The starting design is a 125-residue nanobody directed at a short chain dehydrogenase-like domain-containing protein from Novosphingobium.

Target sequence: MLVPVGPLPDDPLQAAARFHGEVLPGLLAHLEQAGDHLTLVFDPASFPHEDWRRAAIATLARERTPVRINAIAGDDPAALAATAHYIAHAPGLTGQYLIVAPD

Starting nanobody: QVQLQESGGGLVQAGGSLRLSCAASGRNFRILNAGWFRKAPGKEREFVAAIDLINDETYYADSVKGRFAFSRDNAKNTVYLQMNSLKPEDTAVYYCVAIIAVTRGDGSSVNVIYWGQGTQVTVSS

This is the structural model for those sequences.
């Protein structure tokens, strides 16, 4: 299952607060429908967002075992779809925040 | 940055073999996971195989189990896919994919997924 996070503020502290307070409750509803894996899609963001995104995904995956939960960040729909499909077939991948490389 | 380069594609008769290579190049990186997808005209992309390079676990699509096998050369930062008993249905562009830990100048590390450019495999009857 592939779920977009949607737009977040540019400020990293405000983005983290919005994700945990407003976005995450809706994502938890998706978990009953996820089957064995869930992949979140973030919009691209600057370096200051990487630590809080990584920590959020690691925490979520740990709290919801055995569902595999990962996140990807990027803006090319074809690359994002291919990456999500790869993650779905890689059973050892959980708790990962991955940047989808350009081109 | 890191780039992936596929090679080893080509034309082969049914029943034949090919070995695909995926070589990573760049600075300050380590490959954590590598895999292959394929895309045939008129079909969706299909997962083919993946290897976790930390524990050497491999995963294969049912359509290729027993016919395809991974190997690797860590010194060359290269993974290989040995494809045996090829069928016309295996005809596709094969794309390498890798999850790579990239170390930045400040010592921090980030995991990035990279895709190669693709290599054509054509299996004739």
């Amino acid at each position: 299952m592939l779920v977009p996070v949607g737009p977040l503020p540019d400020d990293p502290l405000q983005a983290a607060a919005r994700f945990h307070g407003e976005v995450l409750p809706g994502l938890l509803a998706h978990l009953e429908q996820a089957g064995d894996h869930l992949t979140l899609v973030f919009d691209p963001a600057s370096f200051p967002h990487e630590d809080w995104r990584r920590a959020a995904i690691a925490t979520l995956a740990r709290e919801r075992t055995p569902v595999r939960i990962n996140a990807i960040a990027g803006d090319d729909p074809a690359a994002l779809a291919a990456t999500a499909h790869y993650i779905a077939h890689a059973p050892g991948l959980t708790g990962q925040y991955l940047i989808v490389a350009p081109d | 940055q890191v780039q992936l380069q596929e090679s080893g594609g080509g034309l082969v008769q049914a029943g034949g073999s090919l070995r695909l290579s995926c070589a990573a190049s760049g600075r300050n990186f380590r490959i954590l996971n590598a895999g292959w997808f394929r895309k045939a005209p008129g079909k969706e992309r299909e997962f083919v195989a993946a290897i976790d390079l930390i524990n050497d676990e491999t995963y294969y699509a049912d359509s290729v189990k027993g016919r395809f096998a991974f190997s690797r050369d860590n010194a060359k930062n290269t993974v290989y896919l040995q494809m045996n008993s090829l069928k016309p249905e295996d005809t596709a562009v094969y794309y390498c994919v890798a999850i790579i830990a990239v170390t930045r100048g400040d010592g921090s590390s980030v995991n990035v997924i990279y895709w190669g450019q693709g290599t054509q495999v054509t299996v004739s009857s």

Residues are numbered sequentially along each chain, not by an antibody scheme. All structures here are computed, and every effect on binding is inferred from those models rather than measured.

The nanobody's CDR3 runs alongside a target strand, with binder Asn111 and Ile113 pairing backbone to backbone with target Ile99 and, just past the strand, Ala101. Nearby, Tyr86 projects from a target helix into a cluster of binder residues: Asn33, Ala34, Phe37, Phe47, Ala50, Val97 and Trp115. Binder Arg104 forms a salt bridge with target Glu50. This design is our first working design, against which mutants are compared until one replaces it.

Consider I99L, in CDR3, where the binder's isoleucine rests against target Leu93 and Leu98. Predicted affinity for the target is maintained, so the working design stays. Leucine reaches the same partners, and binder Ile113 picks up a contact with target Tyr86. This hydrophobic patch apparently accepts either isomer.

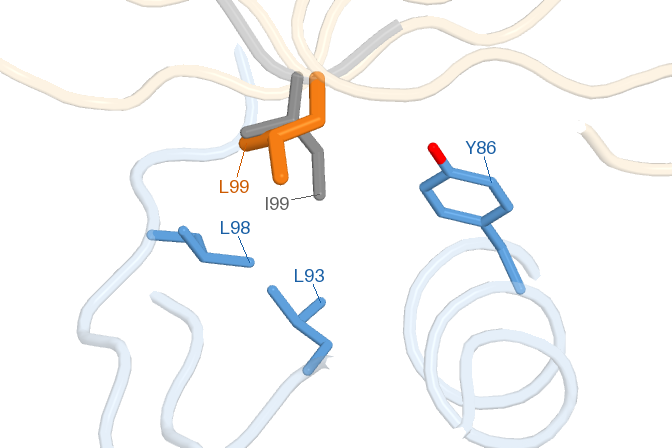
The I99L site with target Tyr86, Leu93 and Leu98, showing the old side chain in gray, the new one in orange and the target's residues in blue. Only one of the repeated predictions is pictured each time, with dashes for its possible hydrogen bonds; some don't hold up in repeat predictions, and the text doesn't count them.

N111E replaces a CDR3 asparagine that hydrogen-bonds to target Gln96 and pairs its backbone with target Ile99. In the model, this variant seems to bind about as strongly as the working design, and it is not kept. Glutamate preserves the backbone pairing and trades the Gln96 bond for a salt bridge with target Arg54. One polar interaction probably just offsets the other.

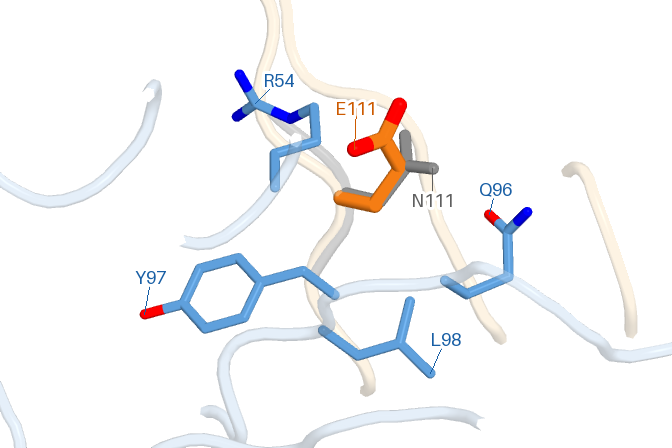
The N111E substitution beside target Arg54, Gln96, Tyr97 and Leu98.

S108T and S109T come together in CDR3, where Ser108 has no stable partner on the target and Ser109 only grazes target Arg54. Introducing them leaves predicted affinity unchanged, and both serines stay. The threonines are just as detached, so their extra methyl groups presumably have little to pack against.

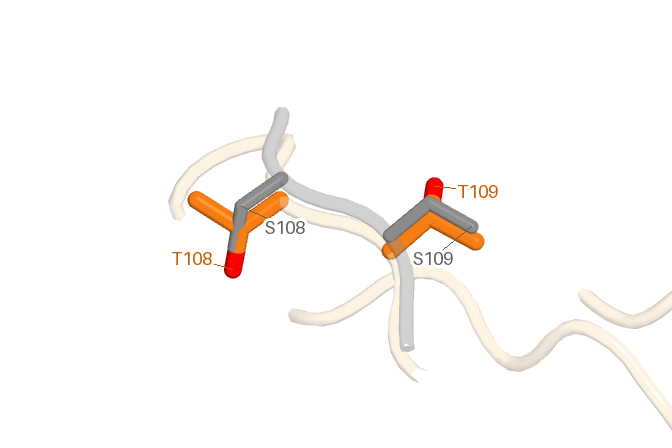
The S108T and S109T substitutions, with no target residue near enough to be drawn.

The next mutant combines I99L and S109T with Y114M, which replaces a CDR3 tyrosine lying against target Ala101. Within the binder, these changes decrease predicted affinity and are dropped. Methionine still touches Ala101, but binder Leu99 loses target Leu93, and binder Ile113 exchanges target Val100 for Tyr86. Since the other substitutions were tolerated earlier, suspicion falls on the loss of the aromatic ring, though the combination could be responsible.

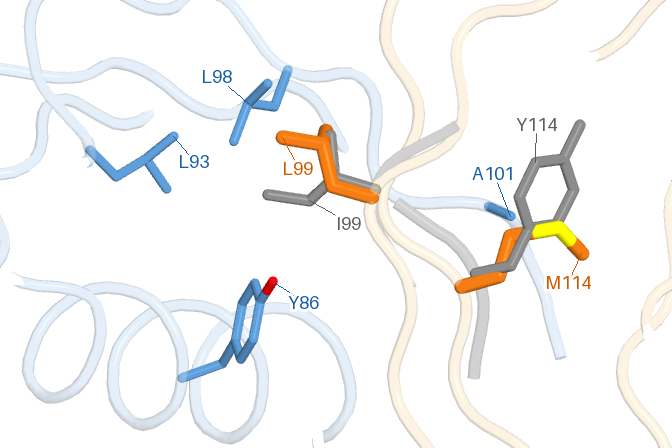
The I99L and Y114M substitutions with target Tyr86, Leu93, Leu98 and Ala101.

V97W enlarges a valine at the base of CDR3 that sits against target Tyr86. The binder bearing it is predicted to engage the target far less tightly than the working design, which stands. Tryptophan still contacts Tyr86, but binder Asn33 loses its hydrogen bond to that residue, and binder Ile99 shifts from target Leu93 to Tyr86. The bulky indole likely crowds an already filled site and displaces its neighbors.

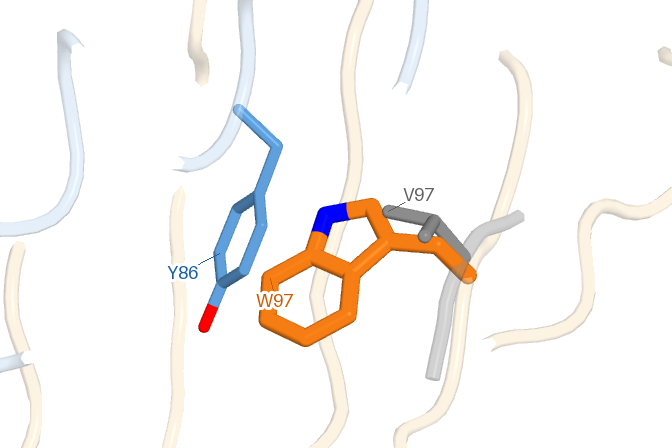
The V97W substitution next to target Tyr86.

A34E and S109Q alter a CDR1 alanine with a backbone hydrogen bond to target Tyr86 and the serine at the fringe of target Arg54. Affinity is computed to hold steady, and neither is adopted. Glu34 loses the bond and only brushes Tyr86, Gln109 stays marginal, and binder Ile113 gains contact with Tyr86. That added packing may compensate for the missing bond.

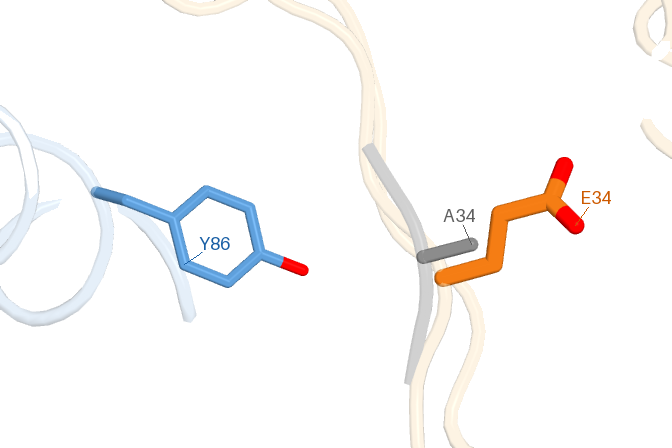
The A34E substitution next to target Tyr86.

G35T and A50I enlarge a CDR1 glycine that grazes target Tyr86 and a CDR2 alanine that lies against it. This variant appears to bind far less strongly than the working design in the prediction, and is discarded. The model cannot place it reliably on the target, so there are no new contacts to read. Crowding around Tyr86 is plausible, but we cannot assign it to either substitution.

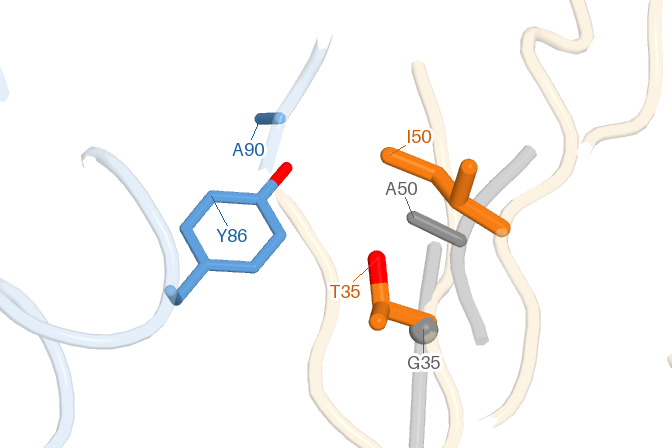
The G35T and A50I substitutions with target Tyr86 and Ala90.

A34G is paired with N111L, changing the alanine bonded to target Tyr86 and the asparagine bonded to target Gln96. Introducing both has no appreciable effect on modelled affinity, so the working design is unchanged. Glycine retains the backbone bond, which needs no side chain. Leucine keeps the strand pairing and lies against target Gln96 and Leu98, perhaps making up in packing for the lost hydrogen bond.

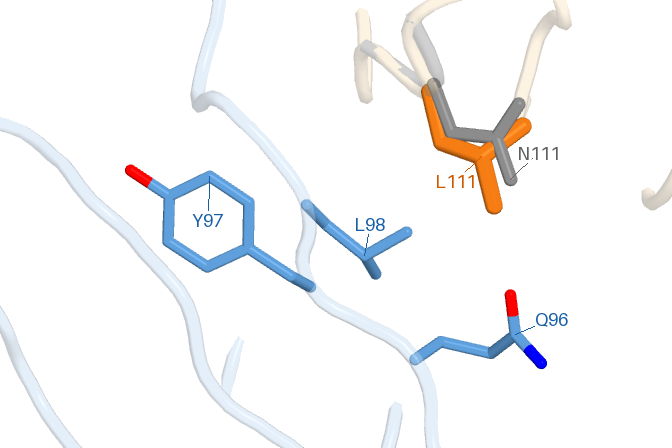
The N111L substitution beside target Gln96, Tyr97 and Leu98.

G35L returns to the glycine beside target Tyr86, this time with I113V. Binder Ile113 contacts target Thr83 and Val100 and pairs its backbone with target Ile99 and Ala101. Together the changes sharply decrease predicted affinity and are set aside. Val113 keeps those interactions and adds target Leu98. Leu35 and binder Ile99 now press on Tyr86, while binder Val97 and Trp115 lose it. This suggests that leucine intrudes on the tyrosine's site, although the pair does not separate the effects.

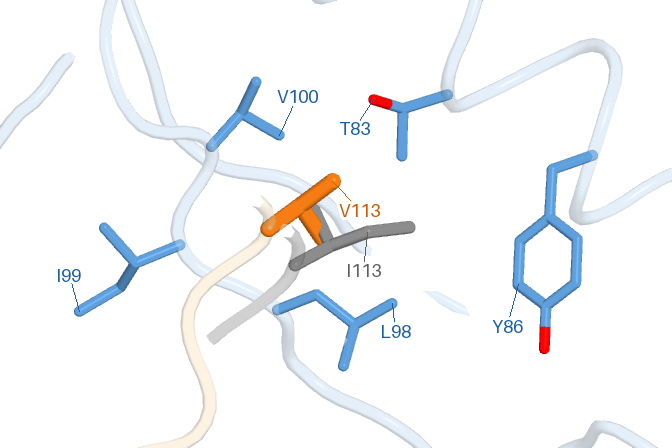
The I113V substitution with target Thr83, Tyr86, Leu98, Ile99 and Val100.

V110A and V112Y change CDR3 valines that both lie on target Ile99, with Val112 also reaching target Ala101. The binder bearing them is expected to engage the target more tightly, and it becomes the working design. Ala110 only skims target Glu50 and Ile99, Tyr112 keeps the valine's partners, and binder Ser108 gains contact with target Phe47. A broad ring may cover the strand better while the smaller neighbor makes room, but neither substitution is tested alone.

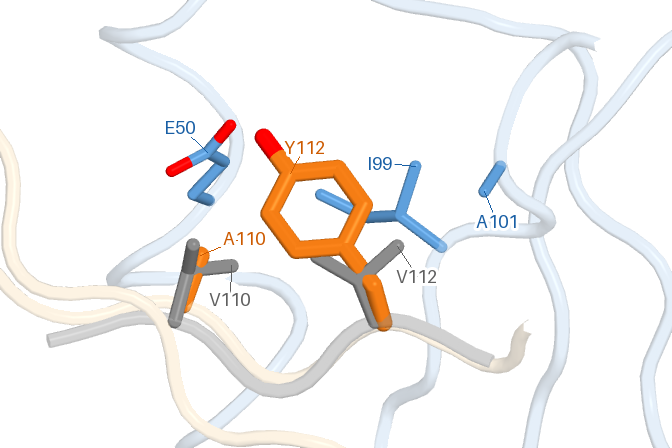
The V110A and V112Y substitutions with target Glu50, Ile99 and Ala101.

G35I and Y112R replace that new tyrosine and the glycine, whose backbone now hydrogen-bonds to target Tyr86. Predicted affinity is greatly worsened, so neither is carried forward. Ile35 makes only glancing contact with target Tyr86 and Ala90, and Arg112 scarcely reaches target Ile99. Binder Asn33 loses its packing on Tyr86, Ala34 its backbone bond, and Phe37 its contact with target His85, while binder Phe47 gains target Pro91. Bulk near the tyrosine and charge over a hydrophobic surface could both contribute.

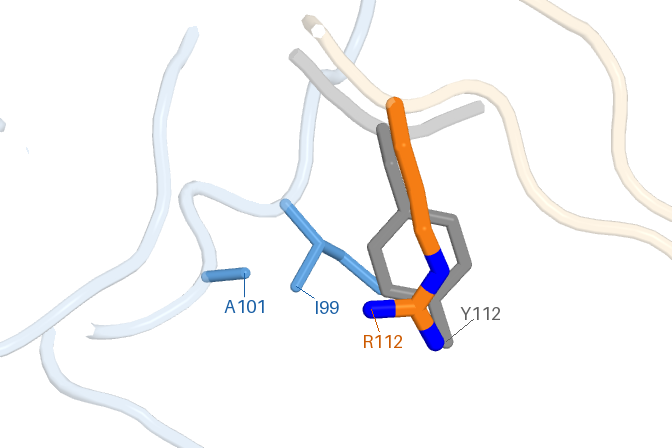
The Y112R substitution with target Ile99 and Ala101.

I113V now appears alone, shortening the isoleucine that rests on target Thr83 and Val100. This variant is predicted to bind more strongly than the working design and takes its place. Valine keeps Thr83 and the backbone pairing but exchanges target Val100 for Leu98, while binder Tyr112 loses target Ala101. The contacts do not clearly explain the gain, though a smaller β-branched residue may fit better between helix and strand. The result also points to G35L as the liability in the earlier pair, allowing for the different background.

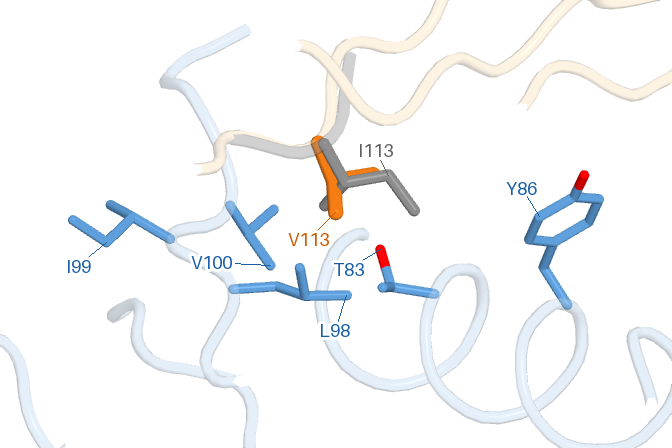
The I113V substitution among target Thr83, Tyr86, Leu98, Ile99 and Val100.

S109T and N111L revisit the serine near target Arg54 and the asparagine bonded to target Gln96. Introducing them leaves computed affinity where it was, and they are not retained. Thr109 remains peripheral, while Leu111 again lies on target Gln96 and Leu98 with its backbone pairing intact.

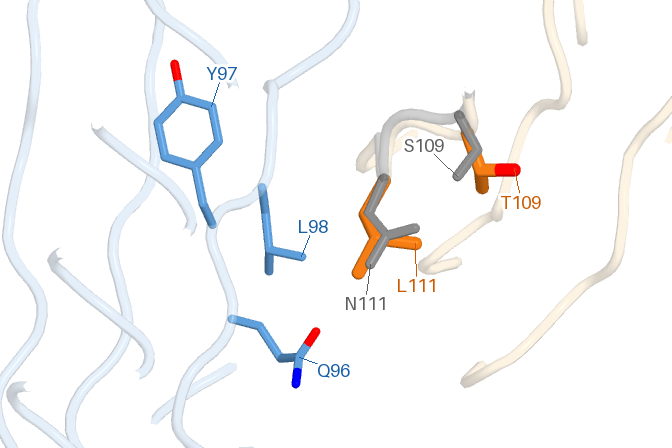
The S109T and N111L substitutions with target Gln96, Tyr97 and Leu98.

Y114D replaces the tyrosine covering target Ala101. Within the binder, this change decreases predicted affinity, so tyrosine stays. Aspartate hardly reaches Ala101, although binder Val113 gains contact with target Tyr86. A short, charged side chain offers little to an alanine methyl group. Taken with the methionine mutant, this suggests that the position prefers a broad ring.

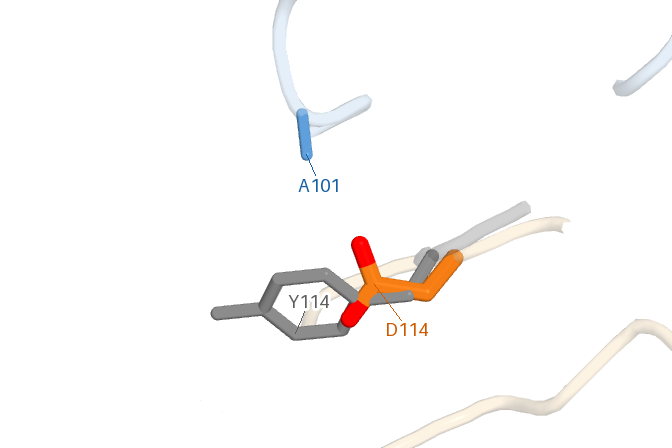
The Y114D substitution next to target Ala101.

G35E, V97R and N111K put charges on the glycine and valine that contact target Tyr86 and on the asparagine bonded to target Gln96. The binder bearing them is modelled to engage the target far less tightly than the working design, and is rejected. No dependable binding arrangement emerges. Large, charged groups around Tyr86 are the likelier cause, given the tolerance seen at binder position 111, but none is isolated here.

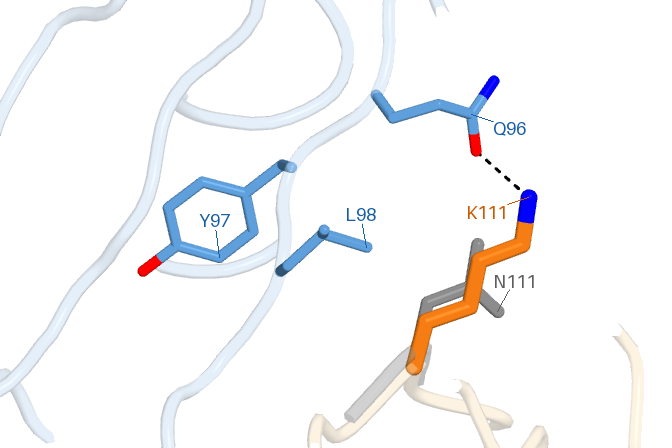
The N111K substitution beside target Gln96, Tyr97 and Leu98.

N111L by itself removes the amide that bonds to target Gln96. Predicted affinity is maintained, and asparagine remains. Leucine once more contacts target Gln96 and Leu98 and preserves the pairing with target Ile99. The backbone seems to matter more here than the side chain.

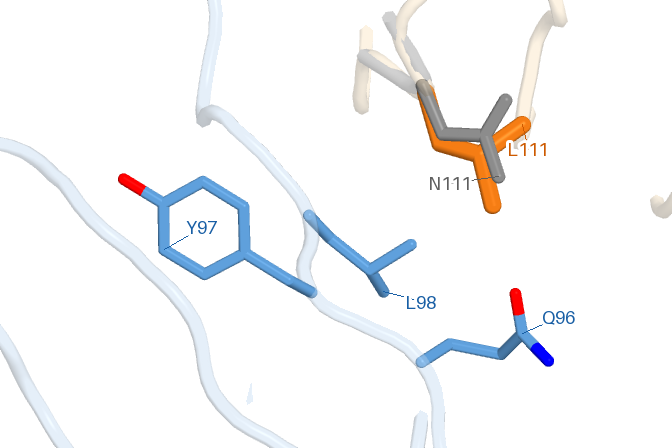
The N111L substitution with target Gln96, Tyr97 and Leu98.

N33H, N55S and G105P touch all three CDRs. Binder Asn33 packs against and hydrogen-bonds to target Tyr86, whereas Asn55 and Gly105 have no lasting target contact. The variant is predicted to bind more strongly and becomes the working design. His33 keeps the asparagine's interactions and adds a backbone hydrogen bond to Tyr86, while Ser55 and Pro105 stay off the interface. Histidine is the visible candidate, but proline might also help by stiffening CDR3, so the credit cannot be divided.

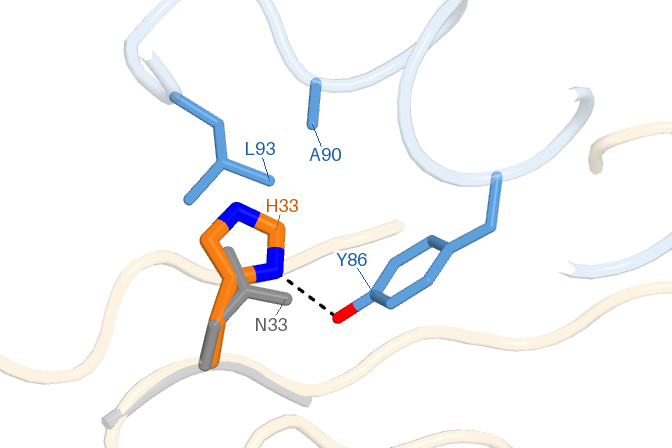
The N33H substitution with target Tyr86, Ala90 and Leu93.

This is the best design overall, carrying N33H, N55S, G105P, V110A, V112Y and I113V. Its interface is confidently modelled, and its predicted binding is far better than that of the starting design.

Final sequence: QVQLQESGGGLVQAGGSLRLSCAASGRNFRILHAGWFRKAPGKEREFVAAIDLISDETYYADSVKGRFAFSRDNAKNTVYLQMNSLKPEDTAVYYCVAIIAVTRPDGSSANYVYWGQGTQVTVSS

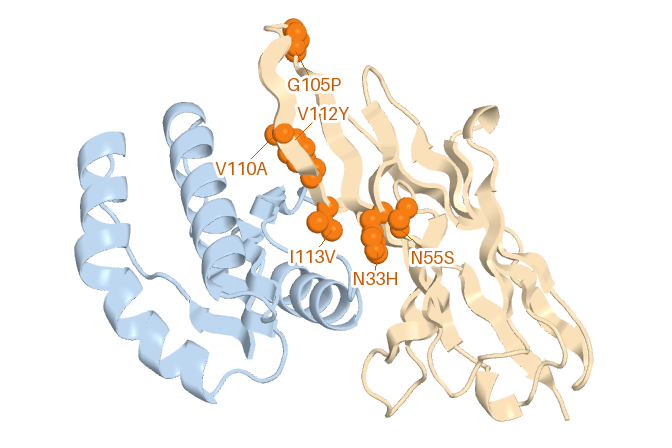
The whole final complex, with the target in pale blue, the binder in pale orange and the side chains that differ from the start as orange spheres.

The predictions favor a close, uncrowded fit around target Tyr86. On the binder, that means a hydrogen-bonding residue such as histidine at 33, glycine at 35, a compact valine at 97, and the framework aromatics Phe37 and Trp115. They also favor CDR3 backbone pairing with target Ile99 and Ala101, supported by valine at binder position 113, tyrosine at 114, and tyrosine at 112 together with alanine at 110. An aliphatic residue at binder position 99 covers target Leu93 and Leu98, and binder Arg104 retains its salt bridge to target Glu50, though it was never varied.

Binder positions 34, 108, 109 and 111 appear tolerant but offer no predicted gain. What the models disfavor is bulk or charge at 35 and 97, and the loss of the rings at 112 and 114. Every mutant that replaces Gly35 fares far worse, though each carries other substitutions, so the safest reading is to leave target Tyr86 its room.